# Editing a nanobody against a four-helix bundle

At the centre of this site sat a leucine, exposed on a helix with an acidic residue one turn away on either side. It belonged to our target, a four-helix bundle protein from Chitinophagaceae.

The target sequence: MVYKLGDLEVYNLAEDYSNLIWEIVEKWDSFAKFGLGRQITDAADSISANIAEGYGRYFLKENINFCFYARGSLLETKSWLRKCVTRNLIEKEKHELLLQQLETIHKKLNGYIKVLKTNLQKQNTTTNKQVN

The starting nanobody: DVQLVESGGGLVQPGGSLRLSCAASGFTLRIRLMGWFRQAPGKEREFIGGIDVRNGVTYYAVSVKGRFTISRDNSKNTLYLQMNSLRPEDTAVYYCAALGRSSGIPGKILLYWGQGTLVTVSS

A model of the two together, with the target as the first chain:
């Protein structure tokens, strides 16, 4: 059975999250929208984009590397969210709800990476770790 | 707009249980996230836990994990907070919150609040 990208939970959660960020930013005034708004939407979009890129790679090691890039974009998004509070673009309690969604994606991404690393270890053990 | 009405607060002894309800009405199809916050006297409002209404995933603050459970009746747009093993430090006004798009034009993603329900944990 071929597993589709659209069946990958962490990808779908990251996609939904980036769309929620877009909906929040699209109603900001132009200064905020095209300044900080552009930065946070780019970072949030990159989470799912990097997961998708890794998924499309033939080698598990490449997939894992793109998942690390996705995790980097996730942390960048956390940083931009904090600035949204500091700059009065998002109230503190709204930020808390958005952060908790992102923390859940972070946990699921770490779980996906763990599965990929386990599968890579199985490949190495099965195919030939002893060859020099 | 979304209206939120909490119920179920009251006085309970330490170790006891309470179940809070939050009924959502109005433009509820636009709700994205729901959650519970609490505010003890003289303290800042504290996040308790929440739920993503689209996929049902729940989240909890470390202070209540394992003791509190969030659930939602999708057909009735009602959020529940089951509180077990209550402690005096759980005494607070508990607020329901919903993040969703407003009914106006242009609609904005707003955080809606209920009026709060008092929970007192005391001997």
């Amino acid at each position: 059975m071929v597993y589709k990208l659209g069946d990958l939970e962490v990808y779908n959660l990251a996609e939904d999250y980036s769309n929620l960020i877009w909906e929040i930013v699209e109603k900001w005034d132009s200064f905020a929208k095209f300044g900080l708004g552009r930065q946070i939407t780019d970072a949030a979009d990159s989470i799912s984009a990097n997961i998708a890129e890794g998924y499309g790679r033939y080698f598990l090691k490449e997939n894992i590397n793109f998942c690390f890039y996705a995790r980097g974009s996730l942390l960048e998004t956390k940083s931009w969210l904090r600035k949204c509070v500091t700059r009065n673009l998002i109230e503190k309690e709204k930020h808390e709800l958005l952060l908790q969604q992102l923390e859940t994606i972070h946990k699921k991404l770490n779980g996906y990476i763990k599965v990929l690393k386990t599968n890579l270890q199985k490949q190495n053990t099965t195919t030939n770790k002893q060859v020099n | 707009d979304v209206q939120l009405v909490e119920s179920g607060g009251g006085l309970v002894q330490p170790g006891g249980s309470l179940r809070l309800s939050c009924a959502a009405s109005g433009f509820t199809l636009r709700i994205r996230l729901m959650g519970w916050f609490r505010q003890a006297p003289g303290k800042e409002r504290e996040f308790i836990g929440g739920i993503d209404v689209r996929n049902g995933v729940t989240y909890y603050a470390v202070s209540v994990k394992g003791r509190f459970t969030i659930s939602r009746d999708n057909s009735k747009n009602t959020l529940y907070l089951q509180m077990n093993s209550l402690r005096p430090e759980d005494t607070a006004v508990y607020y329901c919150a919903a993040l969703g798009r407003s009914s106006g034009i242009p609609g904005k993603i707003l955080l809606y609040w209920g009026q709060g329900t008092l929970v007192t944990v005391s001997s």

All structures and binding effects here were computed, and only experiments could confirm them. Numbering runs sequentially along each chain, with no antibody scheme. Edited residues are always the nanobody's, and each trial was compared with the best design so far, the parent sequence.

## Asn55Tyr

We begin in CDR2, where Asn55 only grazed target Leu13. For the Asn55Tyr variant, predicted binding was far better, and it became the parent sequence. The tyrosine lay against target Asn12, Leu13 and Asp16, and binder Arg32 gained a salt bridge to Asp16. The ring probably covered surface that asparagine could not reach.

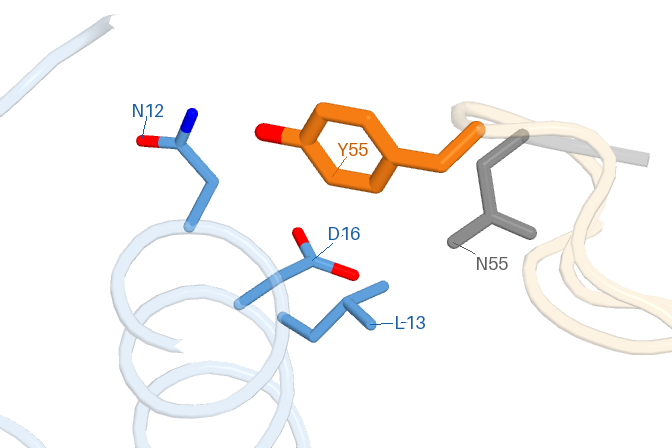
Asn55Tyr, with the old side chain gray, the new one orange, and target Asn12, Leu13 and Asp16 blue. The close-ups each come from a single predicted structure, whose polar contacts are dashed; the description keeps to bonds found in a majority of the models.

## Arg32Thr, Ile109His and Leu110Ile

Arg32 paired with target Asp16 and Glu23 and rested on Leu20. In CDR3, Ile109 touched target Leu20, Glu23 and Ile24, while Leu110 brushed Lys94. Here's what these edits did: they sharply lowered predicted affinity. Histidine hydrogen-bonded to Glu23 but left Ile24, and threonine lost the salt bridges. Either loss could have contributed.

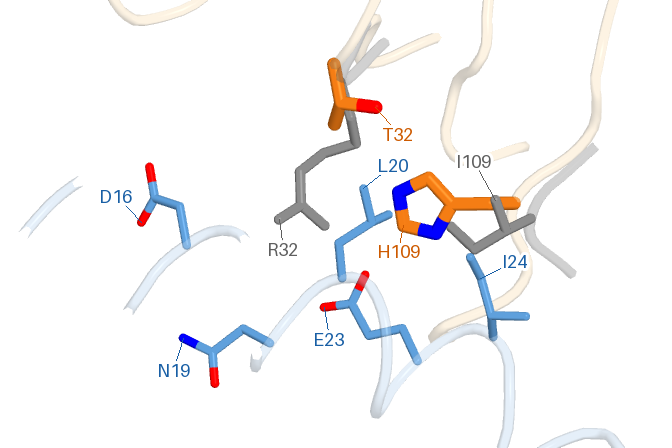
Ile109His and Arg32Thr beside target Asp16, Leu20, Glu23 and Ile24.

## Asp52Val, Tyr59His and Leu99Phe

Asp52 hydrogen-bonded to target Gln101, Tyr59 lay on Gln100 and Gln101, and Leu99 met Lys94 and Leu98. Against the parent sequence, this set was predicted to underperform badly. No reliable binding arrangement emerged, so contacts could not explain why.

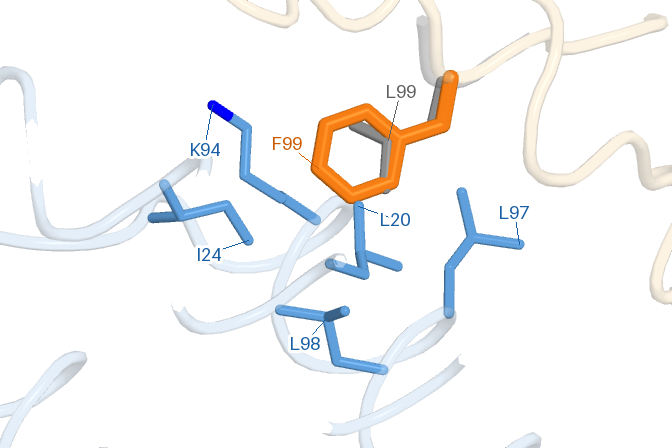
Leu99Phe among target Leu20, Lys94, Leu97 and Leu98.

## Leu29Ser, Asp52Ser and Tyr59Phe

Leu29, in CDR1, had no lasting contact. Asp52 and Tyr59 both met target Gln101, but Asp52 also sat near the negative Asp16. Swapping in these edits left a stronger predicted binder, the new parent sequence. Ser29 stayed clear, Phe59 kept tyrosine's contacts, and Ser52 just skimmed Asp16 and Gln101. Relief of charge repulsion was a plausible reason, though no edit was isolated.

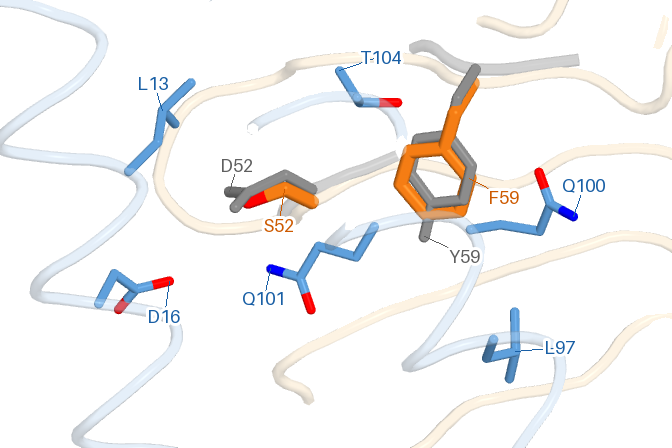
Tyr59Phe and Asp52Ser near target Asp16, Gln100 and Gln101.

## Leu33Asn, Thr58Ile and Ile109Leu

Leu33, in CDR1, nestled against target Leu20, Leu97 and Gln101. Thr58 grazed target Thr104, and Ile109 covered Leu20, Glu23 and Ile24. For this variant, modelled binding was worse. Asn33 hydrogen-bonded to Gln101 but left Leu20, Ile58 made no lasting contact, and Leu109 lost Glu23. Poorer packing was the likely cost.

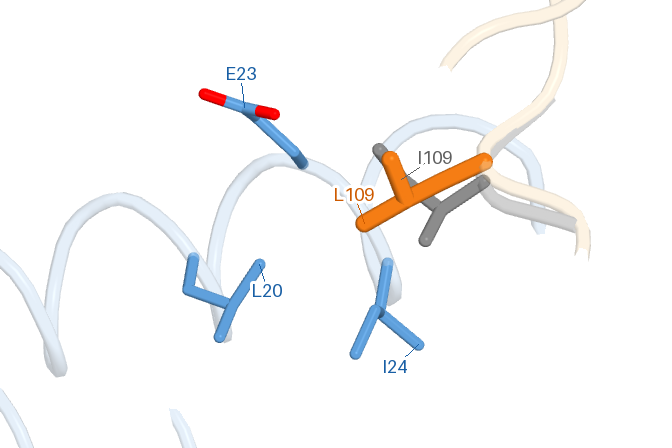
Ile109Leu beside target Leu20, Glu23 and Ile24.

## Tyr55Asn, Lys108Tyr and Ile109Tyr

Tyr55 spanned target Asn12, Leu13 and Asp16, Lys108 leaned on Lys27, and Ile109 occupied the patch around Ile24. Together, the edits lowered predicted affinity. Asn55 retained only Leu13, and Tyr108 still met Lys27. Tyr109 hydrogen-bonded to target Glu23, but binder Arg101 lost its salt bridge there, perhaps a poor exchange.

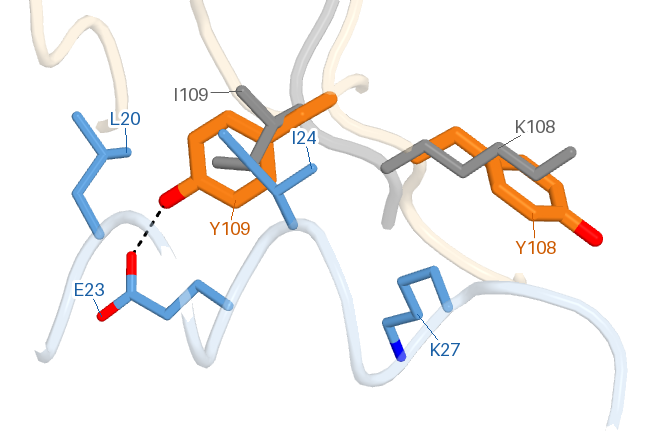
Ile109Tyr and Lys108Tyr with target Leu20, Glu23, Ile24 and Lys27.

## Leu110Ile

Leu110 had no persistent contact with the target. In the predictions, Leu110Ile roughly matched the parent sequence, which was kept. Isoleucine only brushed target Lys94, so branching probably mattered little here.

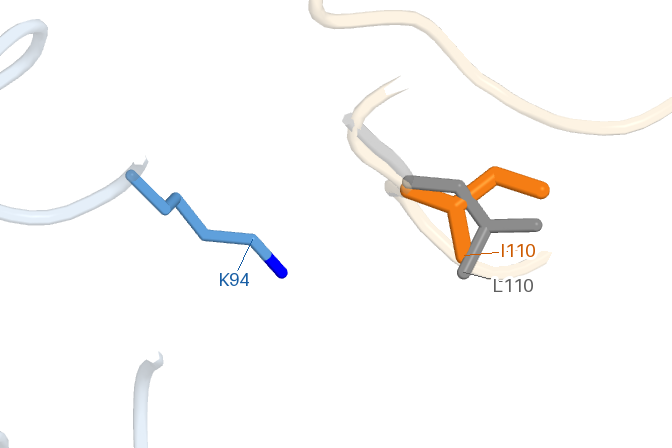
Leu110Ile near target Lys94.

## Arg32Phe, Leu33His and Tyr55Thr

Arg32 bridged target Asp16 and Glu23, Leu33 touched Leu20, Leu97 and Gln101, and Tyr55 covered the surface around Leu13. Swapping in this trio left a far weaker predicted binder, with no dependable placement on the target. Removing charge and packing together may have been too much, but there were no contacts to check.

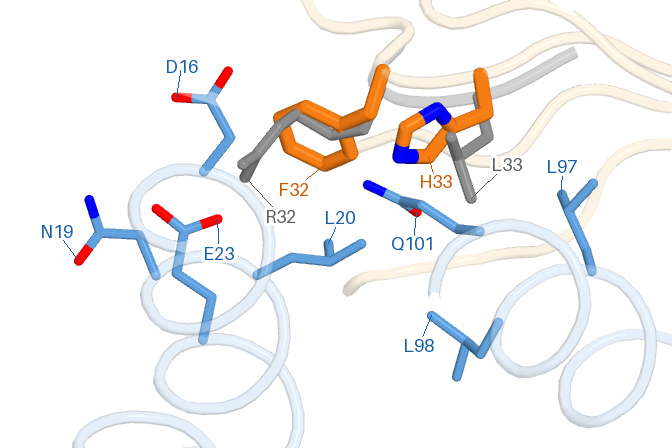
Arg32Phe and Leu33His among target Asp16, Leu20, Glu23 and Leu97.

## Leu33Ile, Phe59Tyr and Ile109Trp

Leu33 and Ile109 shared target Leu20, while Phe59 rested on Gln100 and Gln101. For this variant, computed binding was far worse. Ile33 lost Leu20 and Tyr59 lost Gln101. Trp109 added a hydrogen bond to target Glu23, where binder Arg101 lost its packing. Hydrophobic character alone was apparently not enough without the fit.

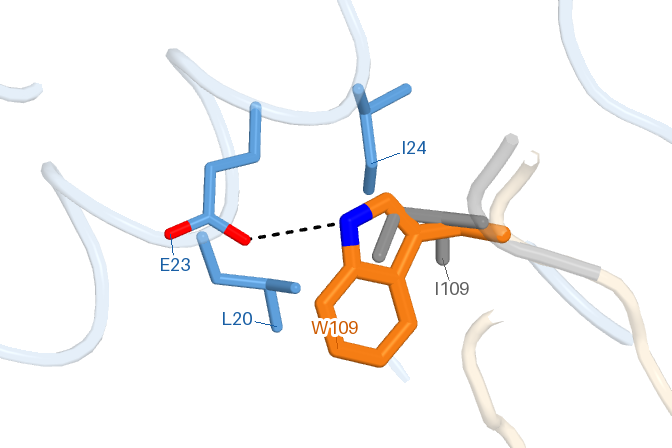
Ile109Trp beside target Leu20, Glu23 and Ile24.

## Leu33Tyr

Leu33 reached across two target helices, touching Leu20 on one and Leu97 and Gln101 on the other. Here's what Leu33Tyr did: it greatly lowered predicted affinity. Tyrosine lost Leu97, binder Arg32 let go of target Asp16, and binder Phe59 left Gln101. The ring probably fitted badly enough to disturb its neighbours.

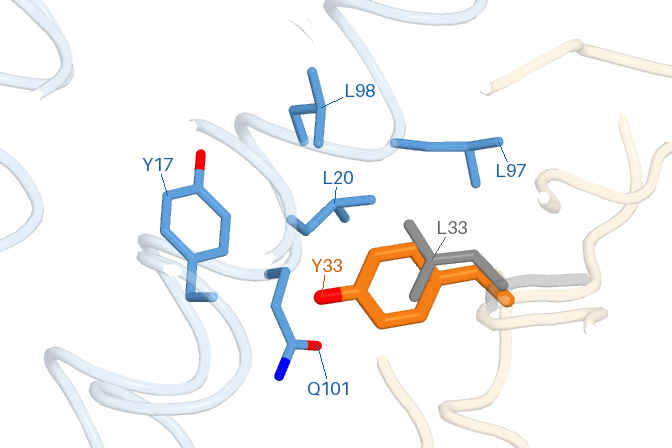
Leu33Tyr among target Leu20, Leu97, Leu98 and Gln101.

## Phe59Leu, Leu99Asp and Arg101Tyr

Phe59 lay on target Gln100 and Gln101, Leu99 touched Leu20 and Lys94, and Arg101 paired with Glu23 and Glu26. This set fell far below the parent sequence in predicted binding, and its position on the target was uncertain. Placing an acid near leucines and removing salt bridges were both possible causes.

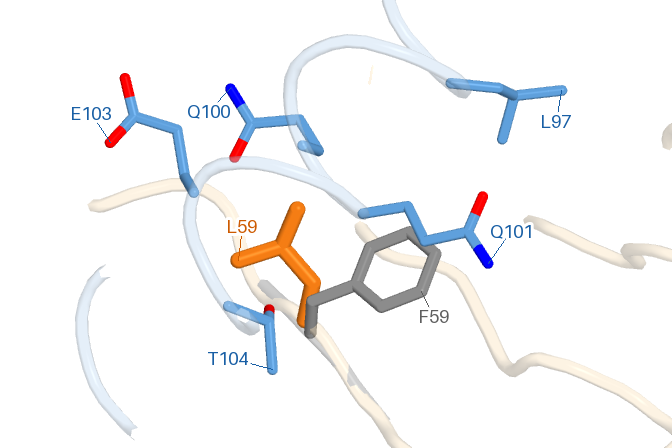
Phe59Leu, with the variant overlaid on the earlier design's pose, near target Leu97, Gln100 and Gln101.

## Tyr55Asn, Val57Ile and Phe59Tyr

Within CDR2, Tyr55 covered target Asn12, Leu13 and Asp16, Val57 touched Leu13, and Phe59 met Gln100 and Gln101. These edits left a much weaker predicted binder. Ile57 added target Thr104, but Asn55 scarcely reached Leu13, Tyr59 lost Gln101, and binder Arg32 lost Asp16 and Leu20. Undoing Asn55Tyr likely explained part of the drop.

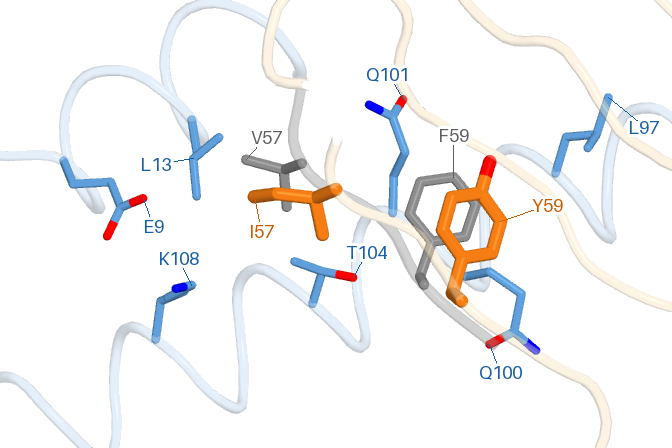
Phe59Tyr and Val57Ile with target Leu13, Gln100, Gln101 and Thr104.

## Arg32Lys

Arg32 held both the side chain and backbone of target Asp16, as well as Leu20 and Glu23. For the Arg32Lys variant, predicted binding was about the same, and arginine stayed. Lysine kept Leu20 and Glu23 without Asp16, suggesting that a long, positive side chain was sufficient.

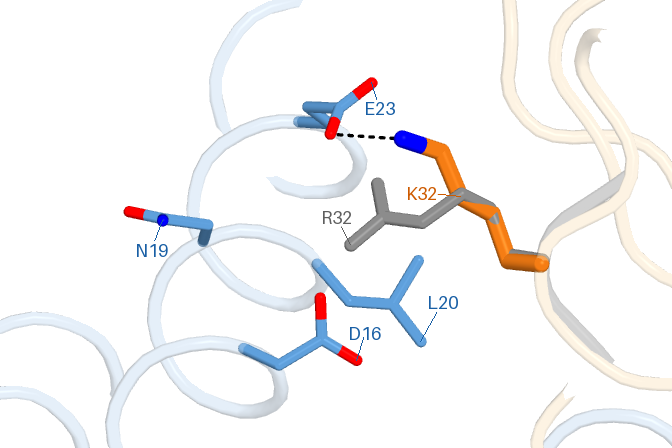
Arg32Lys beside target Asp16, Leu20 and Glu23.

## Ile109Leu

Ile109 sat against target Leu20, Glu23 and Ile24, with a backbone hydrogen bond to Lys94. On its own, Ile109Leu lowered predicted affinity. Leucine kept everything except Glu23. Because the two residues are isomers, shape was the likely explanation.

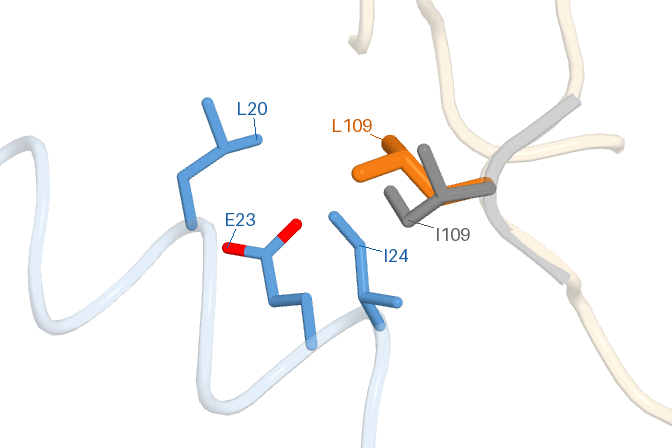
Ile109Leu with target Leu20, Glu23 and Ile24.

## Arg30Ser and Phe59Asn

Arg30, in CDR1, made no lasting contact, and Phe59 touched target Gln100 and Gln101. This pair was predicted to outperform the parent sequence, and replaced it. Ser30 stayed clear and Asn59 kept only Gln100, which hardly explained the gain. However, binder Leu33 and Leu99 both picked up target Leu98, so the nanobody may have settled more snugly.

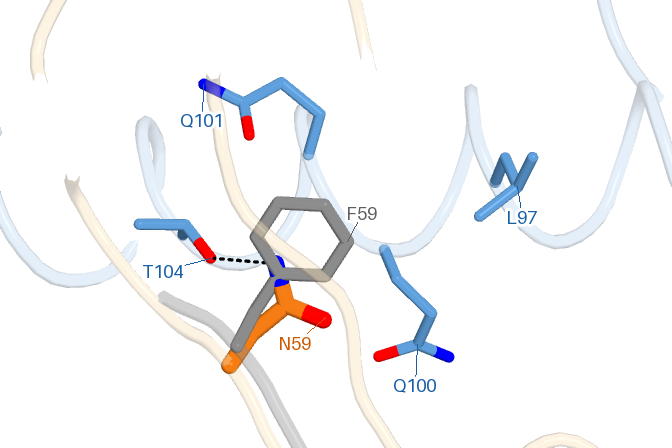
Phe59Asn near target Leu97, Gln100, Gln101 and Thr104.

## Arg32Asn and Ile109Asp

Arg32 still bridged target Asp16 and Glu23, and Ile109 now rested on Glu23 and Ile24. Swapping in this pair left a weaker predicted binder. Asn32 hydrogen-bonded to Asp16 but lost the salt bridges. Asp109 left its patch and paired with target Lys94, close to the negative Glu91. The new polar contacts apparently could not repay the losses.

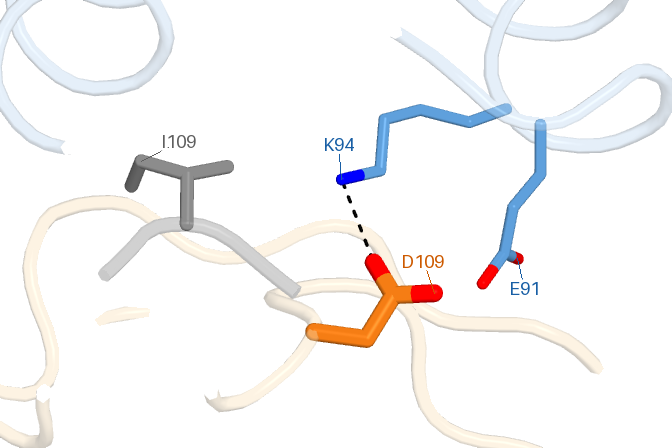
Ile109Asp, with the old binder overlaid on the new pose, near target Glu91 and Lys94.

## Leu33Asp, Ser52Asp and Ile109Phe

Leu33 touched target Leu20, Leu97, Leu98 and Gln101. Ser52 skimmed target Leu13, Asp16 and Gln101, and Ile109 met Glu23 and Ile24. For this variant, modelled binding was far worse. Asp33 kept only Gln101, Asp52 made little contact, and Phe109 traded Ile24 for Leu20. A charge facing the target's leucines was probably costly, though it was not tested alone.

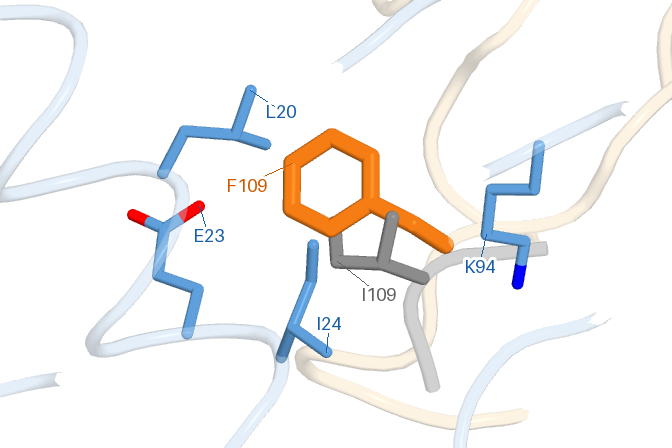
Ile109Phe among target Leu20, Glu23, Ile24 and Lys94.

## Leu33Lys and Leu99Thr

Leu33 and Leu99 both pressed against target Leu20 and Leu98. Here's what these edits did: they cut predicted affinity steeply. No trustworthy complex emerged, so we could only infer that charged and polar side chains suited this oily surface poorly.

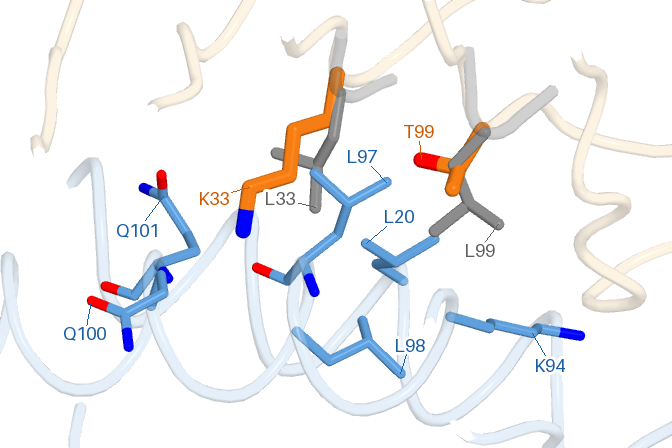
Leu33Lys and Leu99Thr, with the variant overlaid on the earlier design's pose, near target Leu20, Leu97 and Leu98.

## The resulting design

The best design carried Leu29Ser, Arg30Ser, Asp52Ser, Asn55Tyr and, by way of phenylalanine, Tyr59Asn. It was predicted to bind far better than the start, with a confidently modelled interface.

Its sequence: DVQLVESGGGLVQPGGSLRLSCAASGFTSSIRLMGWFRQAPGKEREFIGGISVRYGVTNYAVSVKGRFTISRDNSKNTLYLQMNSLRPEDTAVYYCAALGRSSGIPGKILLYWGQGTLVTVSS

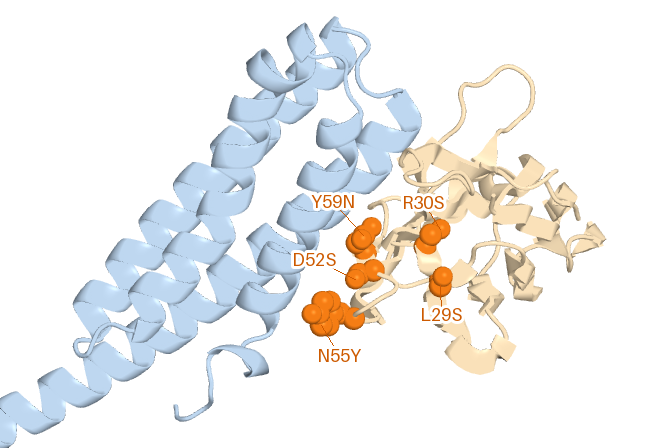
The whole final complex, with the target pale blue, the binder pale orange, and side chains that differ from the start as orange spheres.

So what did this target want? At the centre, the predictions favored leucines at binder positions 33 and 99 against the target's own leucines, although 99 was never edited alone. They also favored isoleucine at 109, against target Glu23 and Ile24. The unedited framework residues Phe37, Phe47 and Trp113 covered the target helix from Glu93 to Gln100.

Around that centre, the predictions favored tyrosine at 55 and either arginine or lysine at 32, with binder Arg54 and Arg101 also meeting the target's acids. Small, neutral, polar residues served at 52 and 59, though that evidence came from combined edits.

The predictions argued against a bulky ring at 33 and even leucine at 109. Less directly, they argued against an acid near target Asp16, the loss of positive charge opposite Glu23, and polar or charged side chains facing the target's central leucines.